Minibinder design against ribonuclease inhibitor

The target was ribonuclease inhibitor from Otophysi, possibly a single domain of it.

Target sequence: MILSSKKHPRSTVRLYDCGATDEDCASLTLALRSNPSHLRQLDLSLNKIGNSGVTLLSAVLEDPHCKLEKLRLSDCGVTDEGCAALVSALRSNPSHLKELNLSRNKLGQSGIKLLSDLKNDPHYKLKTLR

Starting minibinder: ELRITGDVDEDEDGRLTIVYKGVSEELRSVIITANGRPRRYRVIEIQRISAKSDLYLIDLEPEQ

The two are predicted to dock like this:
């Protein structure tokens, strides 16, 4: 189990900018889907995963076993389409999320409105939205 | 050794998992510089993420 270790669970995962290709990011997303229940913090910032990468990540977030608290996707090539997929996933799974960072992405008015609506939703305990 | 510049989020025990491409499975230490301040980490475990990817999961704890 990639997210599980005999020595300790992996709760904080960060992919640094290391030349990861789209195929590398797809492999990471599939690995995250295999056992998401221990993951609490995920940071993929500065990796151009785009809307397709966010769509793959949305499947992880939709899993009712996913209890992610912090998600950082700064400068990841996300546009309004990817933002819509992300918000839809967060709404379908009762949110544990406390921090969402989408700064430095090219979001238009519809993406900004979706995030504002999510922050104002009393079912979410979102403390930080960027 | 591997040298990275970037922010760090350690868990309560000071541990973290990073994902990086193209490293040796014999890797023993990682230096992460955040805000100009380097910190050395000991590699606890390293795993290739899949046969189709050159990404590795690297479990770290701080060295003193």
């Amino acid at each position: 189990m990639i997210l599980s270790s005999k020595k300790h669970p992996r709760s904080t995962v960060r992919l640094y900018d290391c030349g990861a290709t789209d195929e590398d990011c797809a492999s990471l997303t599939l690995a995250l889907r295999s056992n998401p229940s221990h993951l609490r913090q995920l940071d993929l910032s500065l990796n151009k995963i785009g809307n397709s990468g966010v769509t793959l990540l949305s499947a992880v977030l939709e899993d009712p076993h996913c209890k992610l608290e912090k998600l950082r996707l700064s400068d990841c090539g996300v546009t309004d389409e990817g933002c819509a997929a992300l918000v839809s996933a967060l709404r379908s799974n009762p949110s544990h999320l406390k921090e969402l960072n989408l700064s430095r992405n090219k979001l238009g008015q519809s993406g900004i409105k979706l995030l504002s609506d999510l922050k104002n939703d009393p079912h979410y305990k979102l403390k930080t939205l960027r | 050794e591997l040298r990275i510049t970037g922010d760090v989020d350690e868990d309560e025990d000071g541990r973290l998992t990073i994902v990086y491409k193209g490293v040796s499975e014999e890797l023993r230490s990682v230096i992460i510089t955040a805000n100009g301040r380097p910190r050395r980490y000991r590699v606890i475990e390293i795993q290739r993420i899949s046969a189709k990817s050159d990404l590795y999961l690297i479990d770290l704890e701080p060295e003193q």

Nothing was measured in a laboratory: every structure and effect described here was a computed prediction.

1. The first candidate, L55V/L57P, was predicted to diminish binding sharply relative to the starting design. In the binder's fourth strand, Leu55 had rested against target Asp24, while Leu57 had grazed target Arg10. The altered complex could not be modelled reliably. Proline lacks a backbone amide hydrogen and may have disrupted the strand, although the shorter reach of valine could also have mattered.

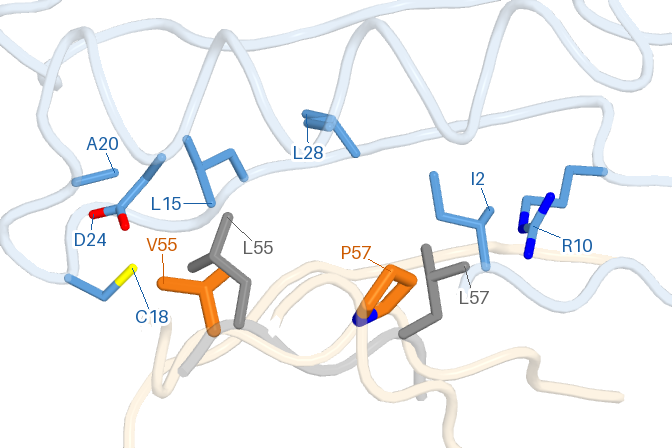
L55V/L57P near target Arg10, Leu15, Asp24 and Leu28, with old side chains in gray, new ones in orange and target residues in blue. Only one of the repeated predictions is pictured each time, with dashes for its possible hydrogen bonds; the text counts only contacts that most of the models share.

2. D7S/E45K was predicted to diminish binding. The backbone of binder loop residue Asp7 had hydrogen-bonded to target Arg14 and Tyr16, and Glu45, in the third strand, had lightly touched target Arg10. The new contacts were uncertain, but both replacements removed negative charge near an arginine, and the lysine may have added repulsion.

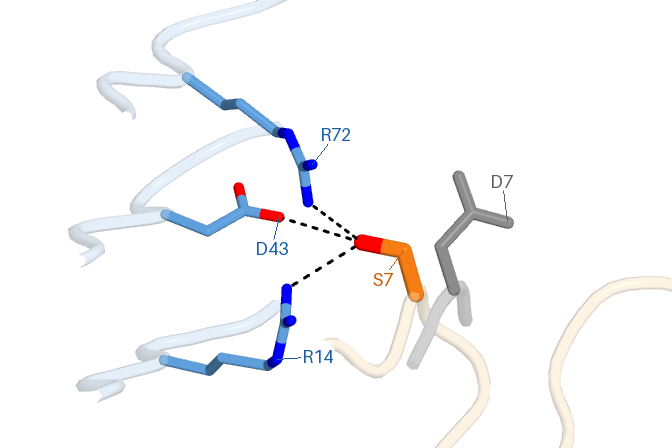
D7S with target Arg14, Asp43 and Arg72.

3. With V8N/D59G, predicted binding diminished. Binder Val8, in a loop, had only brushed target Tyr16, whereas Asp59, in the fourth strand, had lain against target His8 and formed a salt bridge with Arg10. No dependable arrangement emerged. Glycine cannot supply that bridge and tends to loosen strands, making it the likelier cause, though neither replacement was tested alone.

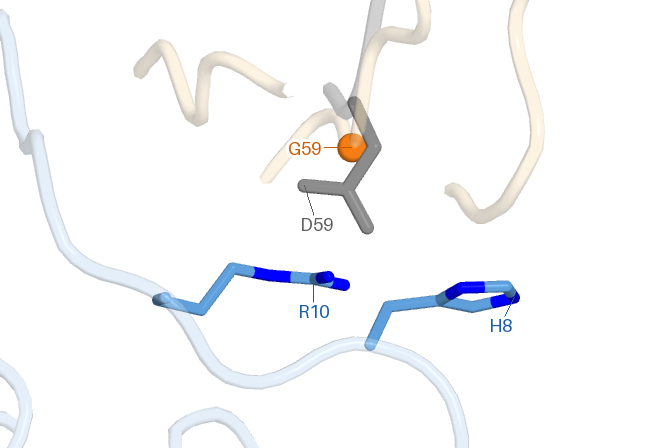
D59G beside target His8 and Arg10.

4. The combination I18E/I44Y/S50L was predicted to diminish binding. On the binder's strands, Ile18 had met target Tyr16 and Ile44 had met target His8, while loop residue Ser50 had scarcely reached target Ser27. The candidate's placement was unresolved. Glutamate may have been a poor partner for the tyrosine ring, or the larger side chains at 44 and 50 may have fitted badly.

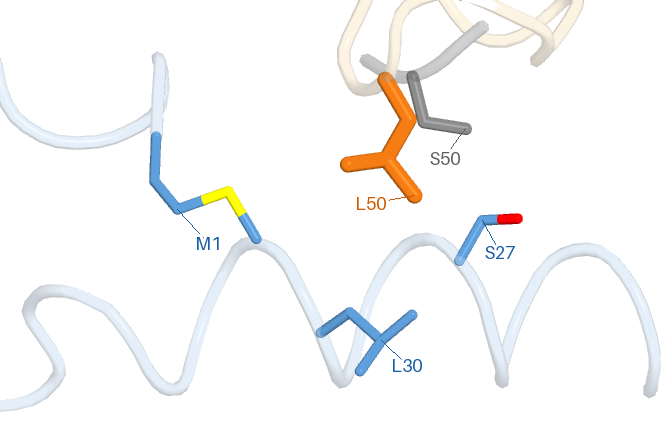
S50L with target Met1, Ser27 and Leu30.

5. Y20P/I44V was predicted to diminish binding greatly. Tyr20, in the binder's first strand, had covered target Tyr16 and Cys18, and Ile44 had adjoined target His8. No trustworthy complex was obtained. Proline removed an aromatic surface and probably distorted the strand that paired with the target's backbone, a more drastic change than trimming isoleucine to valine.

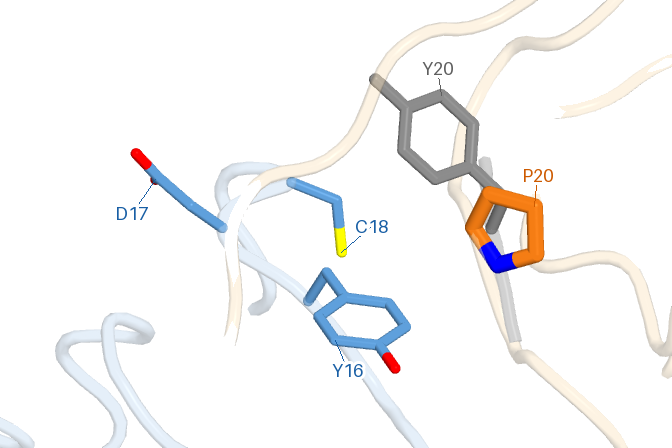
Y20P alongside target Tyr16, Asp17 and Cys18.

6. For D54L/D59S, the prediction was greatly diminished binding. Binder loop residue Asp54 had made only marginal contact with target Asp24, while Asp59 had engaged target His8 and Arg10. Although the new geometry was uncertain, serine could not preserve the salt bridge. As in candidate 3, this suggested a need for an acid at 59, but leucine in the loop may have carried its own cost.

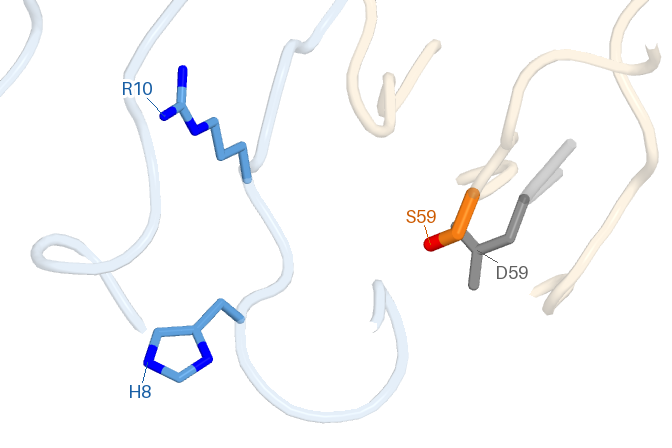
D59S near target His8 and Arg10.

7. V19T/L57V was predicted to diminish binding. Val19, in the binder's first strand, had formed backbone hydrogen bonds with target Arg14 and Tyr16 and nestled against Leu15 and Leu28. Thr19 kept only the Arg14 bond and the Leu15 contact, while Val57 packed against target Leu3 and Arg10. Elsewhere, binder Thr17 lost its hold on target Thr12 and Val13, and binder Asp9 exchanged a salt bridge with target Arg72 for a hydrogen bond to Gln41. A hydroxyl in a nonpolar site may have unsettled the strand pairing, outweighing gains such as a bond from binder Tyr20 to the backbone of target Asp17.

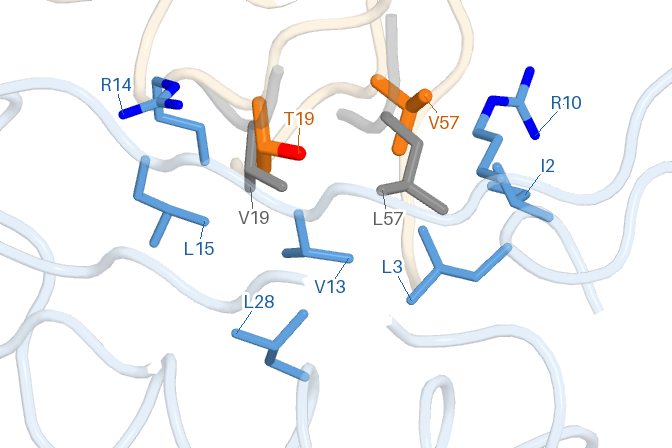
V19T/L57V among target Leu3, Arg10, Arg14, Leu15 and Leu28.

8. Binding was predicted to diminish steeply with D7I/L55N. Binder Asp7 had bonded through its backbone to target Arg14 and Tyr16, and Leu55 had leaned on target Asp24. The model gave no reliable view of the replacements. Isoleucine might have reshaped the loop, and asparagine, like the earlier valine, offered less nonpolar surface at 55. The starting sequence remained the best design so far.

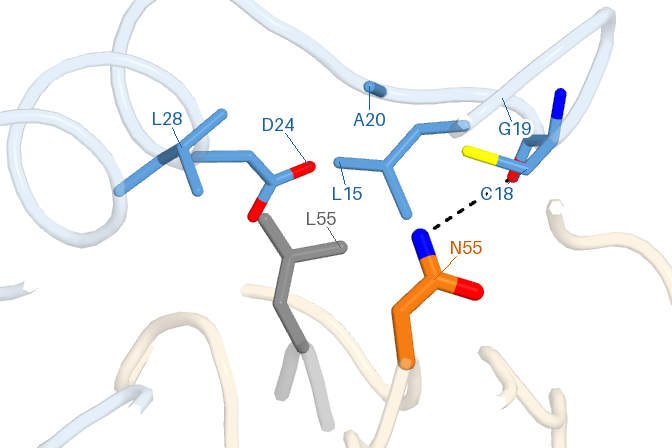
L55N with target Leu15, Cys18, Asp24 and Leu28.

9. D9L/L16I was predicted to boost binding. In the binder's loop, Asp9 gave up its salt bridge with target Arg72, and Leu9 instead settled against Thr12, Gln41 and Arg72. The backbone of binder Glu10 gained a hydrogen bond to target Gln41. In the first strand, Leu16 had skimmed target Thr12, and Ile16 did little more, also brushing Arg14. Leu9 plausibly helped by covering the carbon portions of polar side chains, though its effect was not isolated. Both replacements were carried forward.

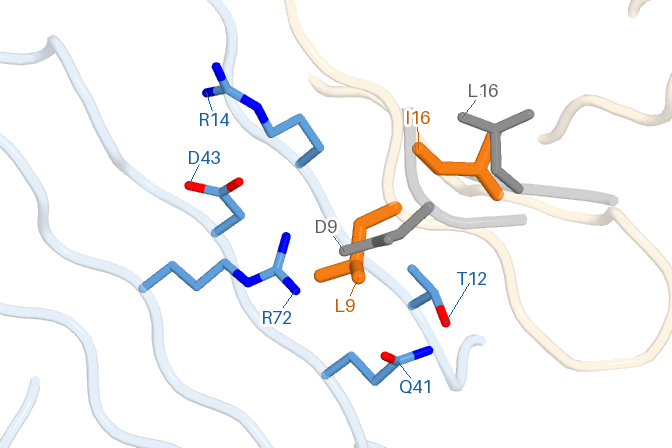
D9L/L16I near target Thr12, Arg14, Gln41 and Arg72.

10. Adding I16A/S53T boosted predicted binding. Binder Ala16 retained only a glancing contact with target Thr12. In a loop, Thr53 preserved the serine's hydrogen bond to target Asp24 and added packing against Asp24 and Ser27, as might be expected from its extra methyl group. Binder Leu9 gained a backbone hydrogen bond to target Thr12 and contact with Leu42, while binder Glu10 and Ile49 lost their respective links to target Gln41 and Ser27. Either replacement could have been responsible, and this candidate became the best design so far.

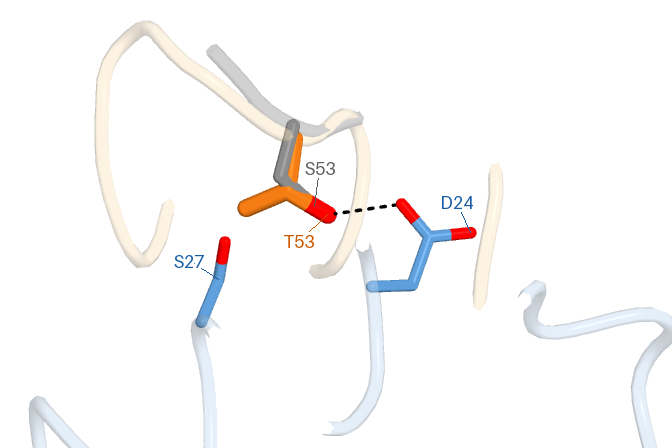
S53T beside target Asp24 and Ser27.

11. I18V/V19K was predicted to diminish binding severely. In the binder's first strand, Ile18 had lain against target Tyr16, and Val19 had paired with the target's backbone while facing Leu15 and Leu28. The binder could no longer be placed with confidence. Burying a charge among leucines would be costly, consistent with the earlier threonine result, although the smaller side chain at 18 may have contributed.

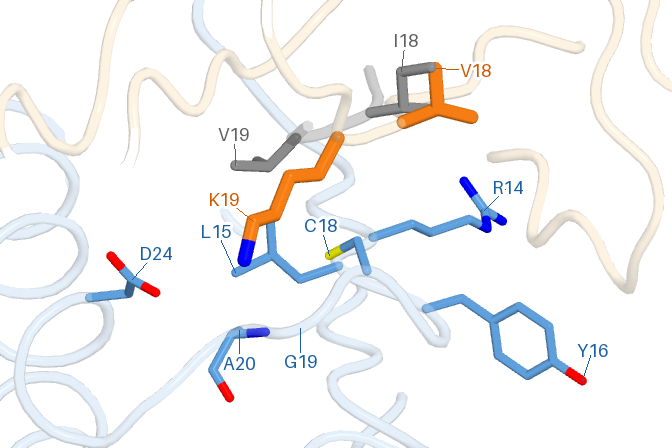
I18V/V19K with target Arg14, Leu15, Tyr16 and Asp24.

12. S50T/D59K greatly diminished predicted binding. Binder Thr50, like the serine before it, hardly met target Ser27. Asp59 had formed a salt bridge with target Arg10, whereas Lys59 merely grazed His8. Binder Gln47 and Leu57 also lost their contacts with Arg10, and Gln47 parted from target Ile2. Charge reversal thus appeared to disturb a whole cluster around the arginine, in keeping with the other losses of Asp59.

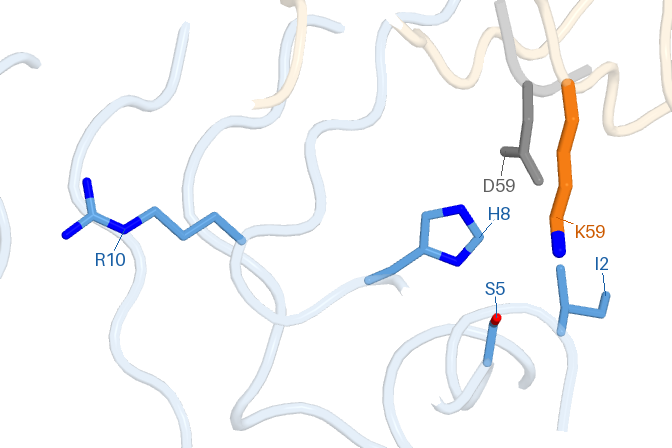
D59K among target Ile2, Ser5, His8 and Arg10.

13. The candidate L9N/I18Y/I49Y was predicted to diminish binding by a wide margin. Binder Leu9 had fitted against target Gln41, Leu42 and Asp43, Ile18 against target Tyr16, and loop residue Ile49 against target Leu28. Without a credible new complex, the cause stayed open. Asparagine may have sacrificed the leucine's packing, and the tyrosines may have crowded sites suited to isoleucine.

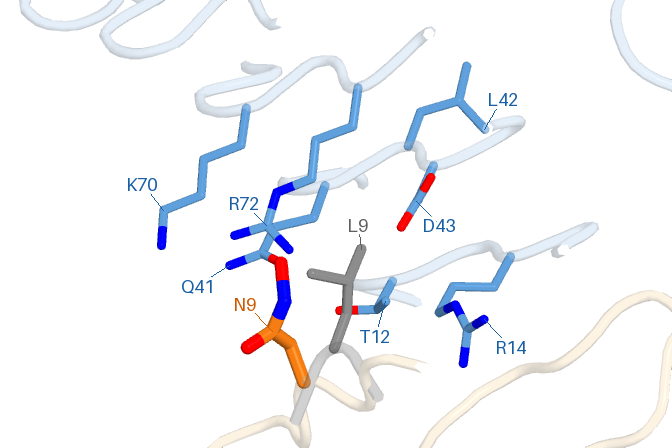
L9N near target Thr12, Gln41, Leu42 and Asp43.

14. I4P/D7P/V8P was predicted to boost binding. Within the binder's opening loop, Pro4 maintained the packing against target Tyr16, and Pro8, like valine, only brushed it. Pro7 kept the backbone hydrogen bond to target Arg14 but lost that to Tyr16, which bonded to the backbone of binder Gly6 instead. Binder Val19 lost contact with target Leu28. These exchanges did not clearly explain the gain; the prolines may together have stiffened the loop in a suitable shape. All three entered the best design so far.

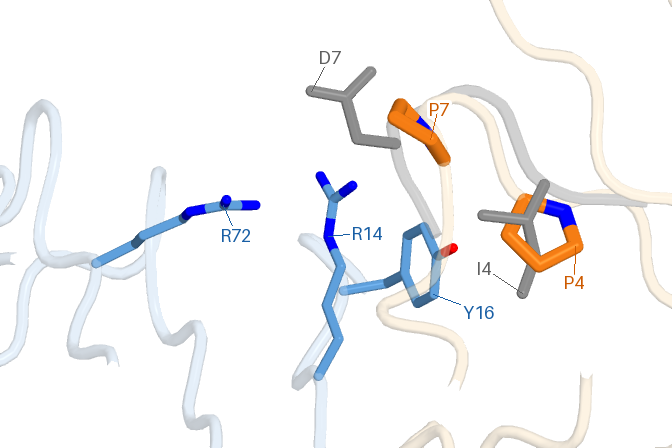
I4P/D7P with target Arg14, Tyr16 and Arg72.

15. With T17L/E45L, binding was predicted to diminish sharply. Binder Thr17, in the first strand, had paired with the backbones of target Thr12 and Arg14. Leu17 kept the packing against target Arg10 and Val13 and reached Ile2, but lost the Thr12 bond. Binder Glu45 had by now formed a salt bridge with Arg10, which Leu45 traded for contact with Ile2. That arginine also lost binder Gln47 and Leu57 as partners and lay near the like charge of binder Arg15. Added nonpolar contact apparently could not compensate for the disrupted polar network.

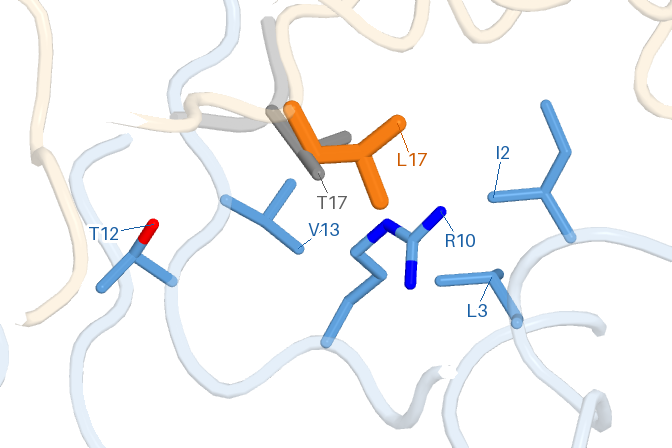
T17L among target Ile2, Arg10, Thr12 and Val13.

16. Y20R/E45R was predicted to diminish binding greatly. Binder Tyr20 had rested on target Tyr16 and Cys18, and Glu45 had paired with target Arg10. The resulting interface was too uncertain to interpret. Arginine at 45 probably turned attraction into repulsion, while arginine at 20 may have been a poor substitute for the aromatic ring. Neither replacement was kept.

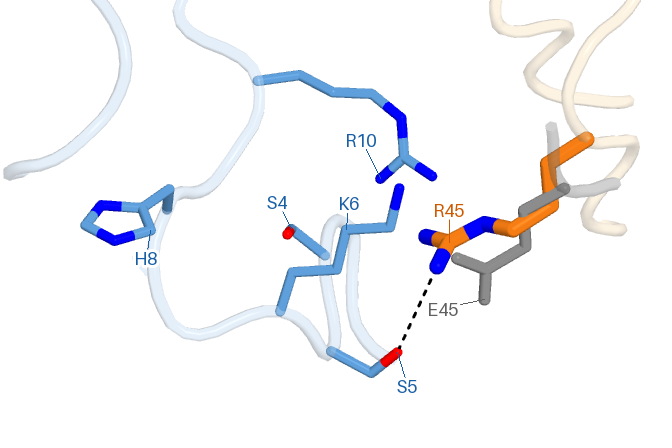
E45R near target Lys6, His8 and Arg10.

The best design overall was candidate 14, which carried I4P/D7P/V8P/D9L/L16A/S53T relative to the start and was predicted to bind far better.

Final minibinder: ELRPTGPPLEDEDGRATIVYKGVSEELRSVIITANGRPRRYRVIEIQRISAKTDLYLIDLEPEQ

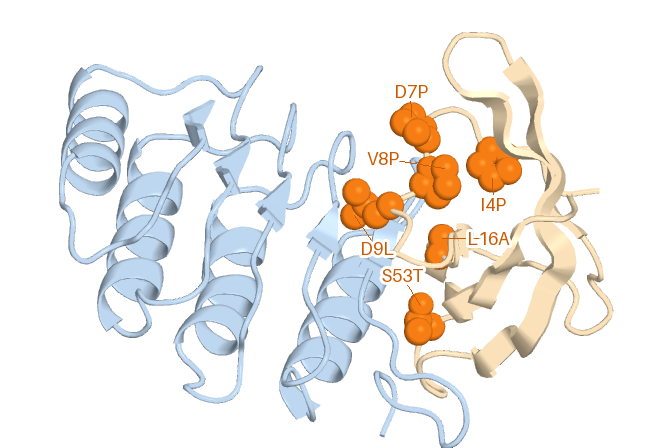
The final complex, with the target in pale blue, the binder in pale orange and side chains that differ from the start as orange spheres.

The predictions favored a binder whose first strand paired, through Thr17 and Val19, with the backbone of target Thr12, Arg14 and Tyr16. They preferred threonine at 17, a compact nonpolar side chain at 19 facing target Leu15, and aliphatic Ile18 and aromatic Tyr20 against target Tyr16. Around target Arg10, they favored acids at binder positions 45 and 59, supported by a hydrogen bond from Gln47 and packing from Leu57. At the target's helix, binder Lys21 supplied a positive charge, Thr53 a hydroxyl and Leu55 a nonpolar surface for Asp24, while binder Ile49 met Leu28.

The predicted gains came with prolines in the opening loop, leucine at 9 against target Gln41, Leu42 and Asp43, and threonine at 53, while position 16 tolerated a side chain as small as alanine. Because replacements always came in groups, these individual preferences remained inferences. On that basis, the predictions argued against proline in the binder's strands, polar or charged residues at 19, smaller or more polar residues at 55, and removal or reversal of the negative charges facing target Arg10.